# A nanobody against a cyanobacterial ribonuclease P protein

The target was the protein component of ribonuclease P from Cyanophyceae, part of the enzyme that trims the 5′ end of precursor tRNAs.

Target sequence: MALPKRHRLTRNRDFVAVRRLGQRASSAVLRAGVRPRNSNGGRLPSRFGITVSQKVSKRAVVRNRLKRRVSAAIQALLPRLKNDLDVVIVLRSAAIQCDYEQLLQQLKQLLLELEVLNGDP

The binder was a 117-residue nanobody, numbered here sequentially rather than by an antibody scheme.

Starting sequence: QVQLAESGGGLVQPGGSLRLSCSASGGTFSYYAYGWYRQAPGKQRELVASIGDAYDGRTNYADSVKGRFTISRDNVEKRVYLEMNNLKPEDTAVYYCNAKLVLNEYWGQGTQVTVSS

The two are predicted to dock like this:
């Protein structure tokens, strides 16, 4: 499942801004960097970038499958996610061993700890 | 969400030193960026020093305090410090601990620092 275009980070400068200026949370499986968007009084959709390094897998097929799993997890969390955020998710080597449910729970926990999800389930 | 409590303020002579401490409870301490702000009577609150989260650690200082003040954080004791040296009367203010996490900002109640001969 691919994220809708309105929820994708596409410009390199936006990735760099999150990496340099965003606040971070980390688990054994994922790192999340999060930065507010400049909404100028509007409510902009939050955007996501997903990075899987070659250290996780040298095979593009594997990296793309992991990206799709994380995209699906993000899509499941979107109804609870606050607006006006730029988010970069970095998969770590342990992510290869995770199924969808494990990735979803890891991502949910990091976003809760960063205080960017609405409500507490 | 984090709750902040400042301590260490007081009366000191010009040229003296003080160490402010801010205890942080609630939330995940390592994810917050912290800062010290001050507000003198009749003036706007201004940034004194800031320090990034546990993974960044970059510090910034107001020009008026550079070389005299040092911000630090202790991730084990969950405290943020401001070491103030060579204090001047113009440093007199209420000092506030601040925590930021993405969309949220939190403040302590403040501690008075008075530099007077």

The site on the target combined strand residues Q23, R24, A25, V34, P36 and L85, helix residues E113 and L114, and loop residues including K82, E115 and V116. The nanobody's CDR1 loop lay against Q23, A25, E113 and E115, and CDR2 met R24. CDR3 hydrogen-bonded to Q23 and E115 and covered the hydrophobic residues.

All structures and binding changes were computed, and none was confirmed by measurement. Each mutant was built on and compared with the running best, initially the starting design. Substitutions always refer to the binder.

## D56G and K100Y

D56 in CDR2 only grazed target R24, while K100 in CDR3 shared a backbone hydrogen bond with target Q23. The pair made predicted binding much weaker. The mutant could not be placed reliably on the target, leaving no new contacts to read. Glycine may have loosened CDR2, or tyrosine may have crowded CDR3.

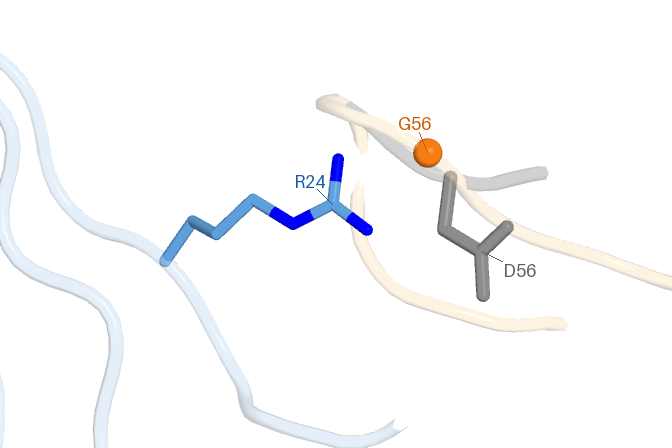
D56G near R24, overlaid on the earlier pose, with the old side chain gray, the new residue orange and the target blue. In every panel, a dashed line is a polar contact in that particular model; the text goes by what most predictions agree on, which may be fewer bonds.

## L101Y and N104Q

In CDR3, L101 rested against target L114 and E115, and N104 hydrogen-bonded to E115. Engineered into the running best, these substitutions greatly loosened predicted binding. No dependable pose emerged. Both side chains grew, so crowding around E115 was a plausible cause.

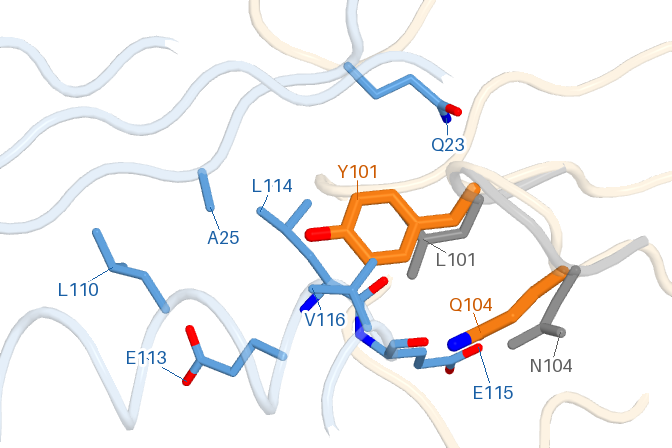
L101Y and N104Q overlaid on the earlier pose, near L114 and E115.

## Y32R and N104S

Y32 in CDR1 and N104 both hydrogen-bonded to target E115. Judged against the running best, this variant's modelled hold was far looser, and its position was uncertain. Arginine can pair with glutamate and serine can donate a hydrogen bond, but their different reach may have spoiled the geometry.

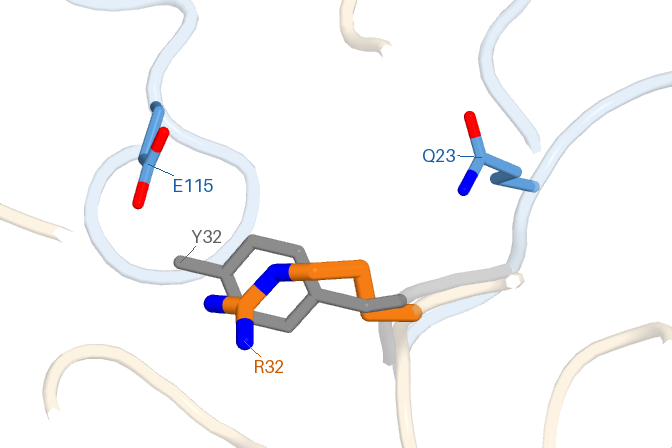
Y32R overlaid on the earlier pose, beside Q23 and E115.

## Y32V and L101P

Y32 hydrogen-bonded to target E115, and L101 leaned on L114 and E115. Binding after these substitutions was predicted to be much weaker, with no trustworthy arrangement of the complex. Valine has no hydroxyl to offer E115, and proline could have distorted the CDR3 backbone.

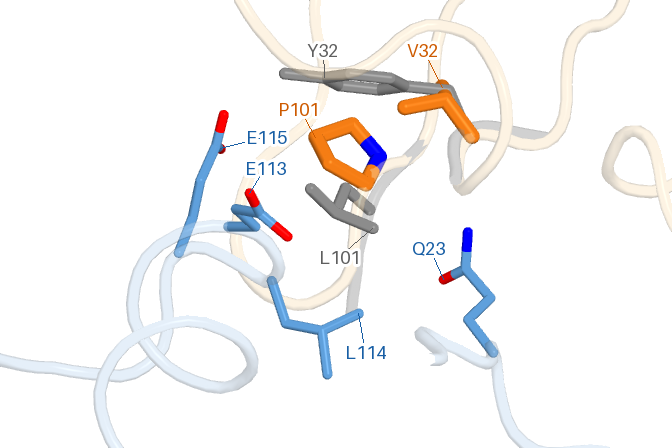
Y32V and L101P overlaid on the earlier pose, near Q23, L114 and E115.

## L103F and N104H

L103 in CDR3 nestled against target P36, K82 and L85, while N104 bonded to E115. Computed affinity, with the running best as reference, decreased sharply, and the docking was unresolved. Adjacent rings may have fitted poorly where leucine and asparagine had sat.

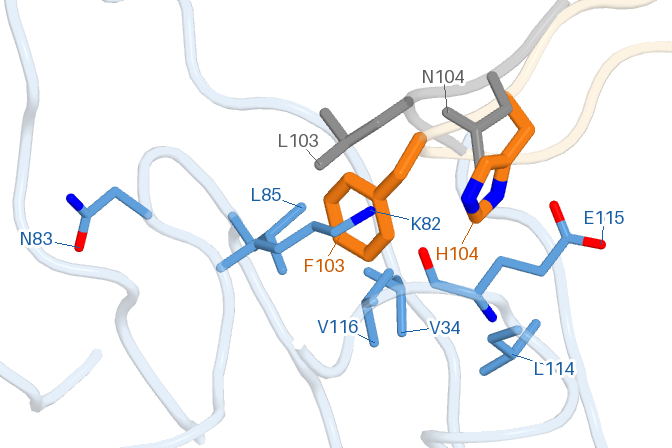
L103F and N104H overlaid on the earlier pose, near K82, L85 and E115.

## Y32K and L101S

Y32 supplied a hydrogen bond to target E115, and L101 covered L114 and E115. Checked in silico, the mutant looked like a major downgrade, without a credible binding mode. Serine offers little hydrophobic surface, and a flexible lysine may have been a poor stand-in for tyrosine despite its complementary charge.

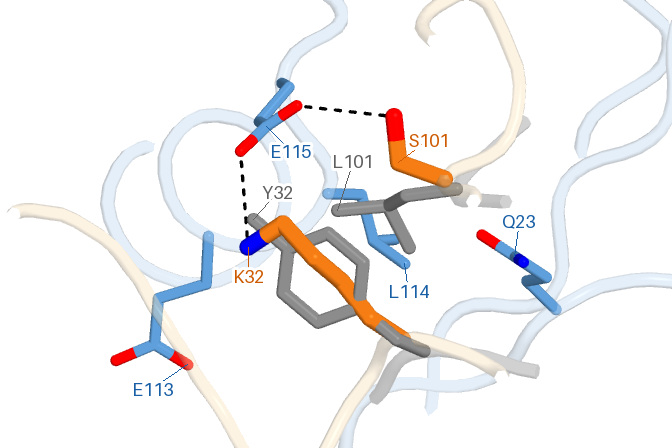
Y32K and L101S near Q23, L114 and E115.

## D53E and V102T

D53 in CDR2 hydrogen-bonded to the backbone of target R24. V102 in CDR3 shared a backbone hydrogen bond with Q23 and sat against V34, P36 and V116. Together the substitutions made predicted binding weaker.

E53 lost the R24 bond and lay against target Q23 instead. T102 kept the Q23 bond and the V34 and V116 contacts, lost P36, and now touched L114 and hydrogen-bonded to its backbone. Elsewhere, binder L103 lost K82, while Y32 settled against E115 and L101 against Q23. The gains apparently did not repay the lost R24 bond or the cost of a polar group in a hydrophobic patch.

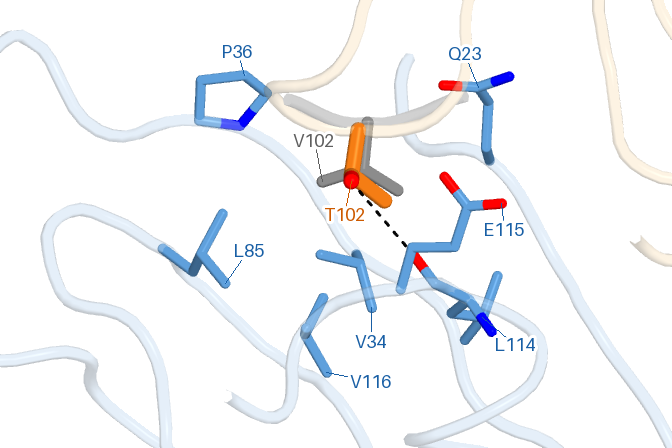
V102T among Q23, V34, P36, L114 and V116.

## Y31H and Y32S

Y31 in CDR1 shared a backbone hydrogen bond with target Q23, lay against A25 and E113, and hydrogen-bonded to E113. Its neighbor Y32 bonded to E115. Introduced into the running best, the pair greatly loosened modelled binding, and no reliable pose was found. Serine was probably too short to reach E115, and histidine may have suited the A25 surface poorly.

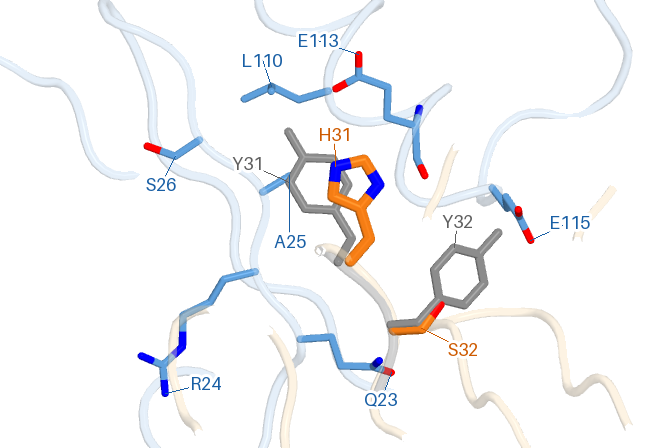
Y31H and Y32S overlaid on the earlier pose, near A25, E113 and E115.

## Y31F and L101P

Y31 touched target Q23, A25 and E113, and L101 touched L114 and E115. Against the running best, the variant's predicted hold was far looser, with its placement unclear. Phenylalanine removed only a hydroxyl, so proline in CDR3 was the likelier disruption, although neither was tested alone.

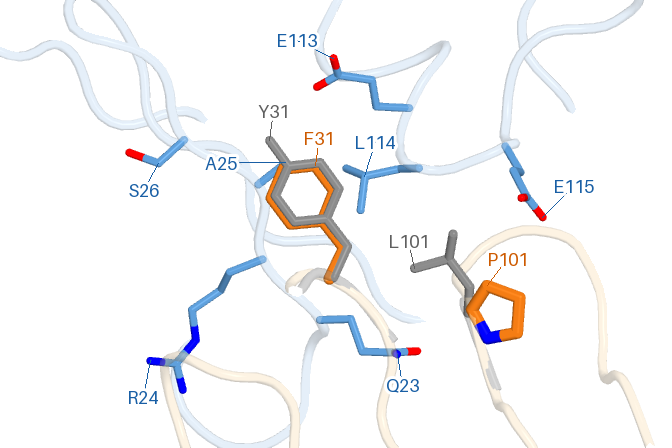
Y31F and L101P overlaid on the earlier pose, near A25, E113 and L114.

## D56W and V102W

D56 lay at the fringe of target R24, whereas V102 bonded to Q23 and fitted against V34, P36 and V116. Computed binding after these substitutions was much weaker, and the complex was poorly defined. Tryptophan may have overfilled the space that valine occupied.

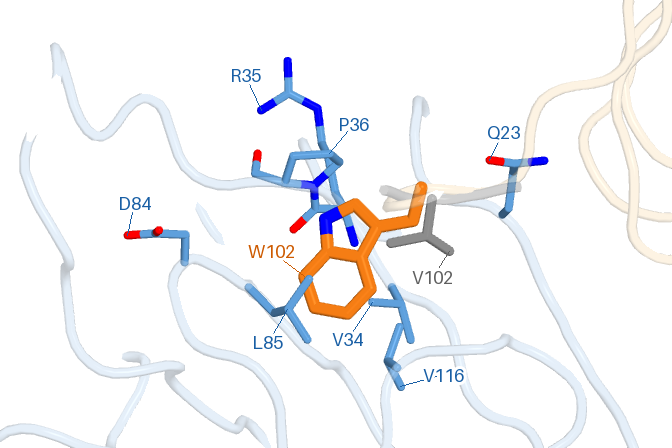
V102W overlaid on the earlier pose, among V34, P36, L85 and V116.

## R58W and K100S

R58 in CDR2 only brushed target R20, and K100 had its backbone hydrogen bond with Q23. Predicted affinity fell steeply relative to the running best, and no convincing pose remained. The old contacts did not explain this, since one was marginal and the other involved backbone.

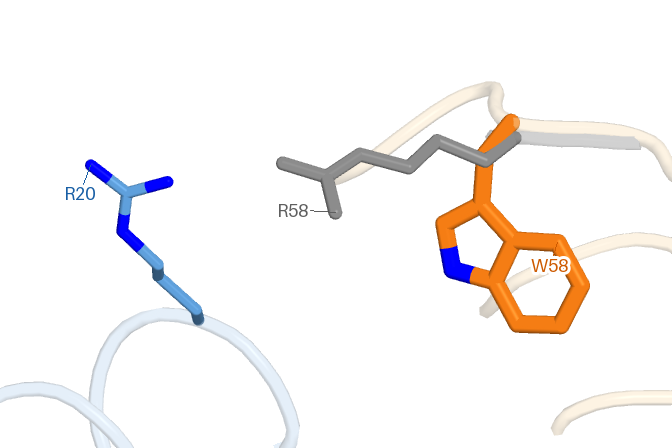
R58W overlaid on the earlier pose, near R20.

## L103M and Y106I

L103 contacted target P36, K82 and L85, and Y106 in CDR3 hydrogen-bonded to E115. In silico, this looked like a severe downgrade, with the binder's location in doubt. Methionine preserves hydrophobic character, whereas isoleucine has no side-chain donor for E115, making that loss a reasonable suspect.

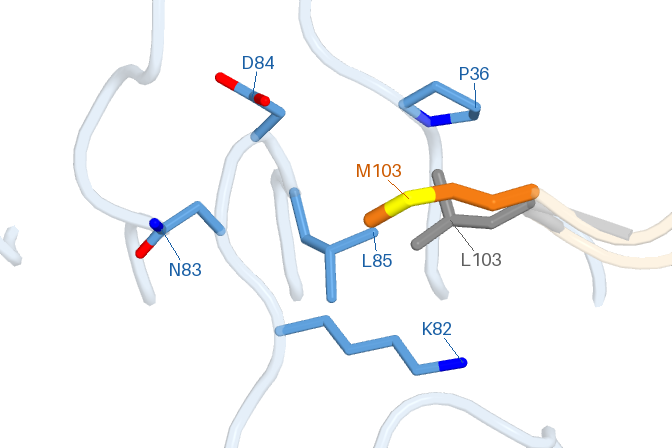
L103M overlaid on the earlier pose, near P36, K82 and L85.

## Y32F and Y106N

Both tyrosines hydrogen-bonded to target E115. Replacing them made predicted binding far weaker and left no dependable model of the complex. Phenylalanine lacks the hydroxyl and asparagine is much shorter, so both bonds were probably lost.

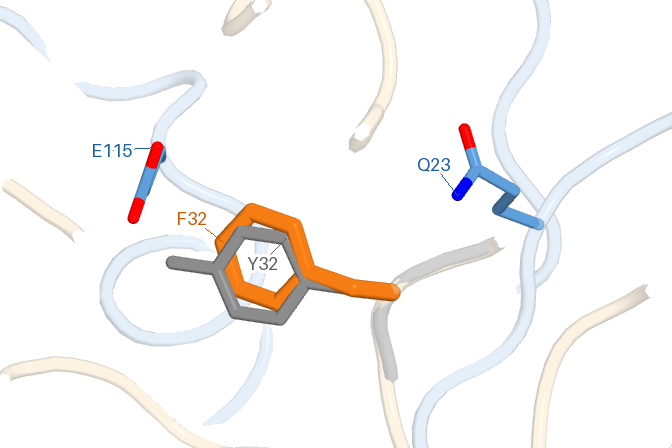
Y32F overlaid on the earlier pose, beside Q23 and E115.

## L101G and Y106F

L101 lay against target L114 and E115, and Y106 bonded to E115. Built into the running best, these substitutions drastically loosened computed binding, and the pose was undetermined. Removing a hydrophobic side chain and a hydroxyl together likely undermined the grip around E115.

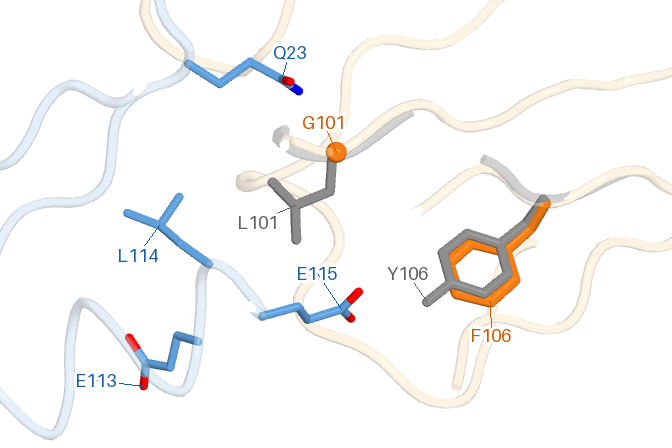
L101G and Y106F overlaid on the earlier pose, near L114 and E115.

## Y32I and Y55N

Y32 bonded to target E115, and Y55 in CDR2 rested on R24. Judged against the running best, the modelled hold was much looser, with no secure placement. Isoleucine could not replace the hydroxyl, and asparagine may have been too short to cover R24.

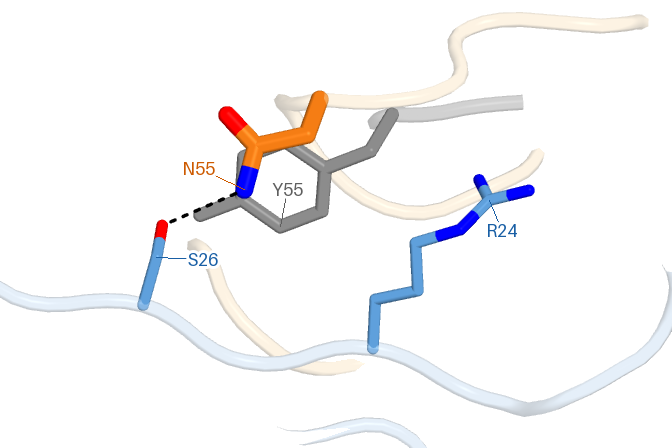
Y55N near R24 and S26.

## Y55R and R58G

Y55 lay along target R24, and R58 made only glancing contact with R20. Binding after these substitutions was predicted to be stronger, and the mutant became the running best.

R55 still lay along R24, despite their like charges, and added a hydrogen bond to the backbone of target G22. G58 had no lasting target contact. Binder Y32 also settled against E115, and L101 against Q23. The new bond may have helped, as may removing a positive charge near R20, but the effects could not be separated.

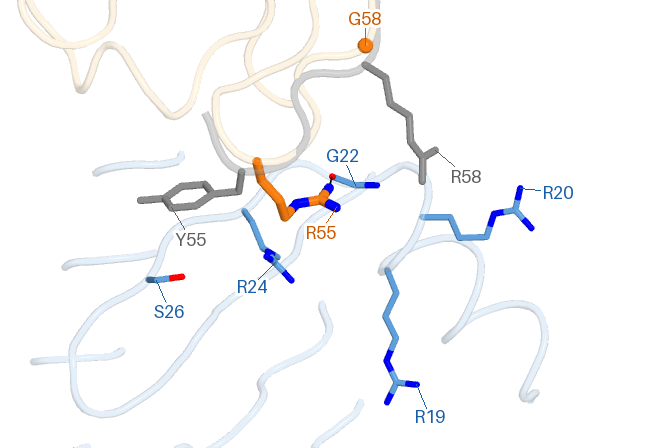
Y55R and R58G near R20, G22 and R24.

## Y31L and A33N

Y31 shared a backbone hydrogen bond with target Q23, rested on A25 and E113, and hydrogen-bonded to E113. A33 in CDR1 just reached Q23. Predicted affinity increased with the running best as reference, and both substitutions were kept.

L31 retained the Q23 bond and the A25 and E113 packing but gave up the E113 hydrogen bond. N33 remained marginal to Q23, and binder R55 lost its bond to G22. These contacts did not explain the gain, although they suggested that neither lost bond was essential.

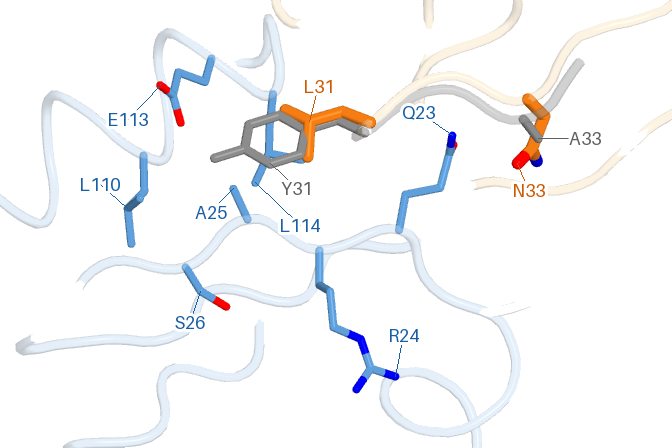
Y31L and A33N near Q23, A25 and E113.

## The overall best design

The overall best carried Y31L, A33N, Y55R and R58G, with CDR3 unchanged. It was predicted to bind far better than the starting design, and its modelled interface was moderately confident.

Final sequence: QVQLAESGGGLVQPGGSLRLSCSASGGTFSLYNYGWYRQAPGKQRELVASIGDARDGGTNYADSVKGRFTISRDNVEKRVYLEMNNLKPEDTAVYYCNAKLVLNEYWGQGTQVTVSS

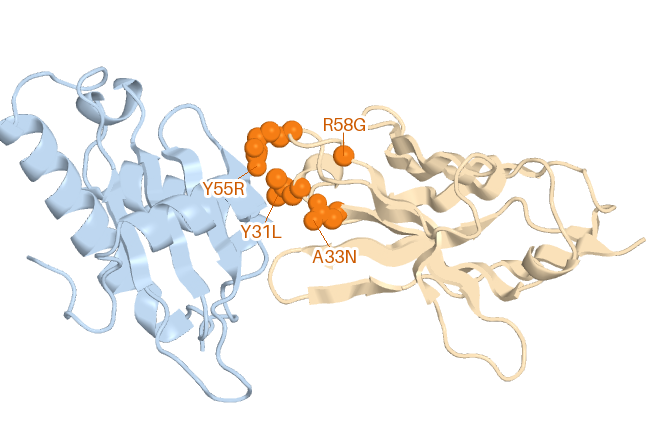
The final complex, with the target pale blue, the binder pale orange and the side chains that differ from the start as orange spheres.

## What this target wants from a binder

The predictions favored keeping binder Y32, N104 and Y106 as hydrogen-bond partners for target E115. They also favored aliphatic side chains in CDR3: L101 against target L114, V102 against V34, P36 and V116, and L103 against P36, K82 and L85. Backbone hydrogen bonds with target Q23 involved binder positions 31, 100 and 102, so loop shape probably mattered too.

There was more freedom elsewhere in CDR1 and CDR2. Leucine served at binder position 31, over target A25 and E113, alongside asparagine at 33. Tyrosine or arginine at 55 could lie along target R24, and position 58 needed no side chain.

The predictions argued against altering the partners of E115, lengthening binder D53, replacing K100, or putting proline, glycine, rings or polar groups at 101–103. Because substitutions always came in pairs, these preferences remain inferences about individual positions.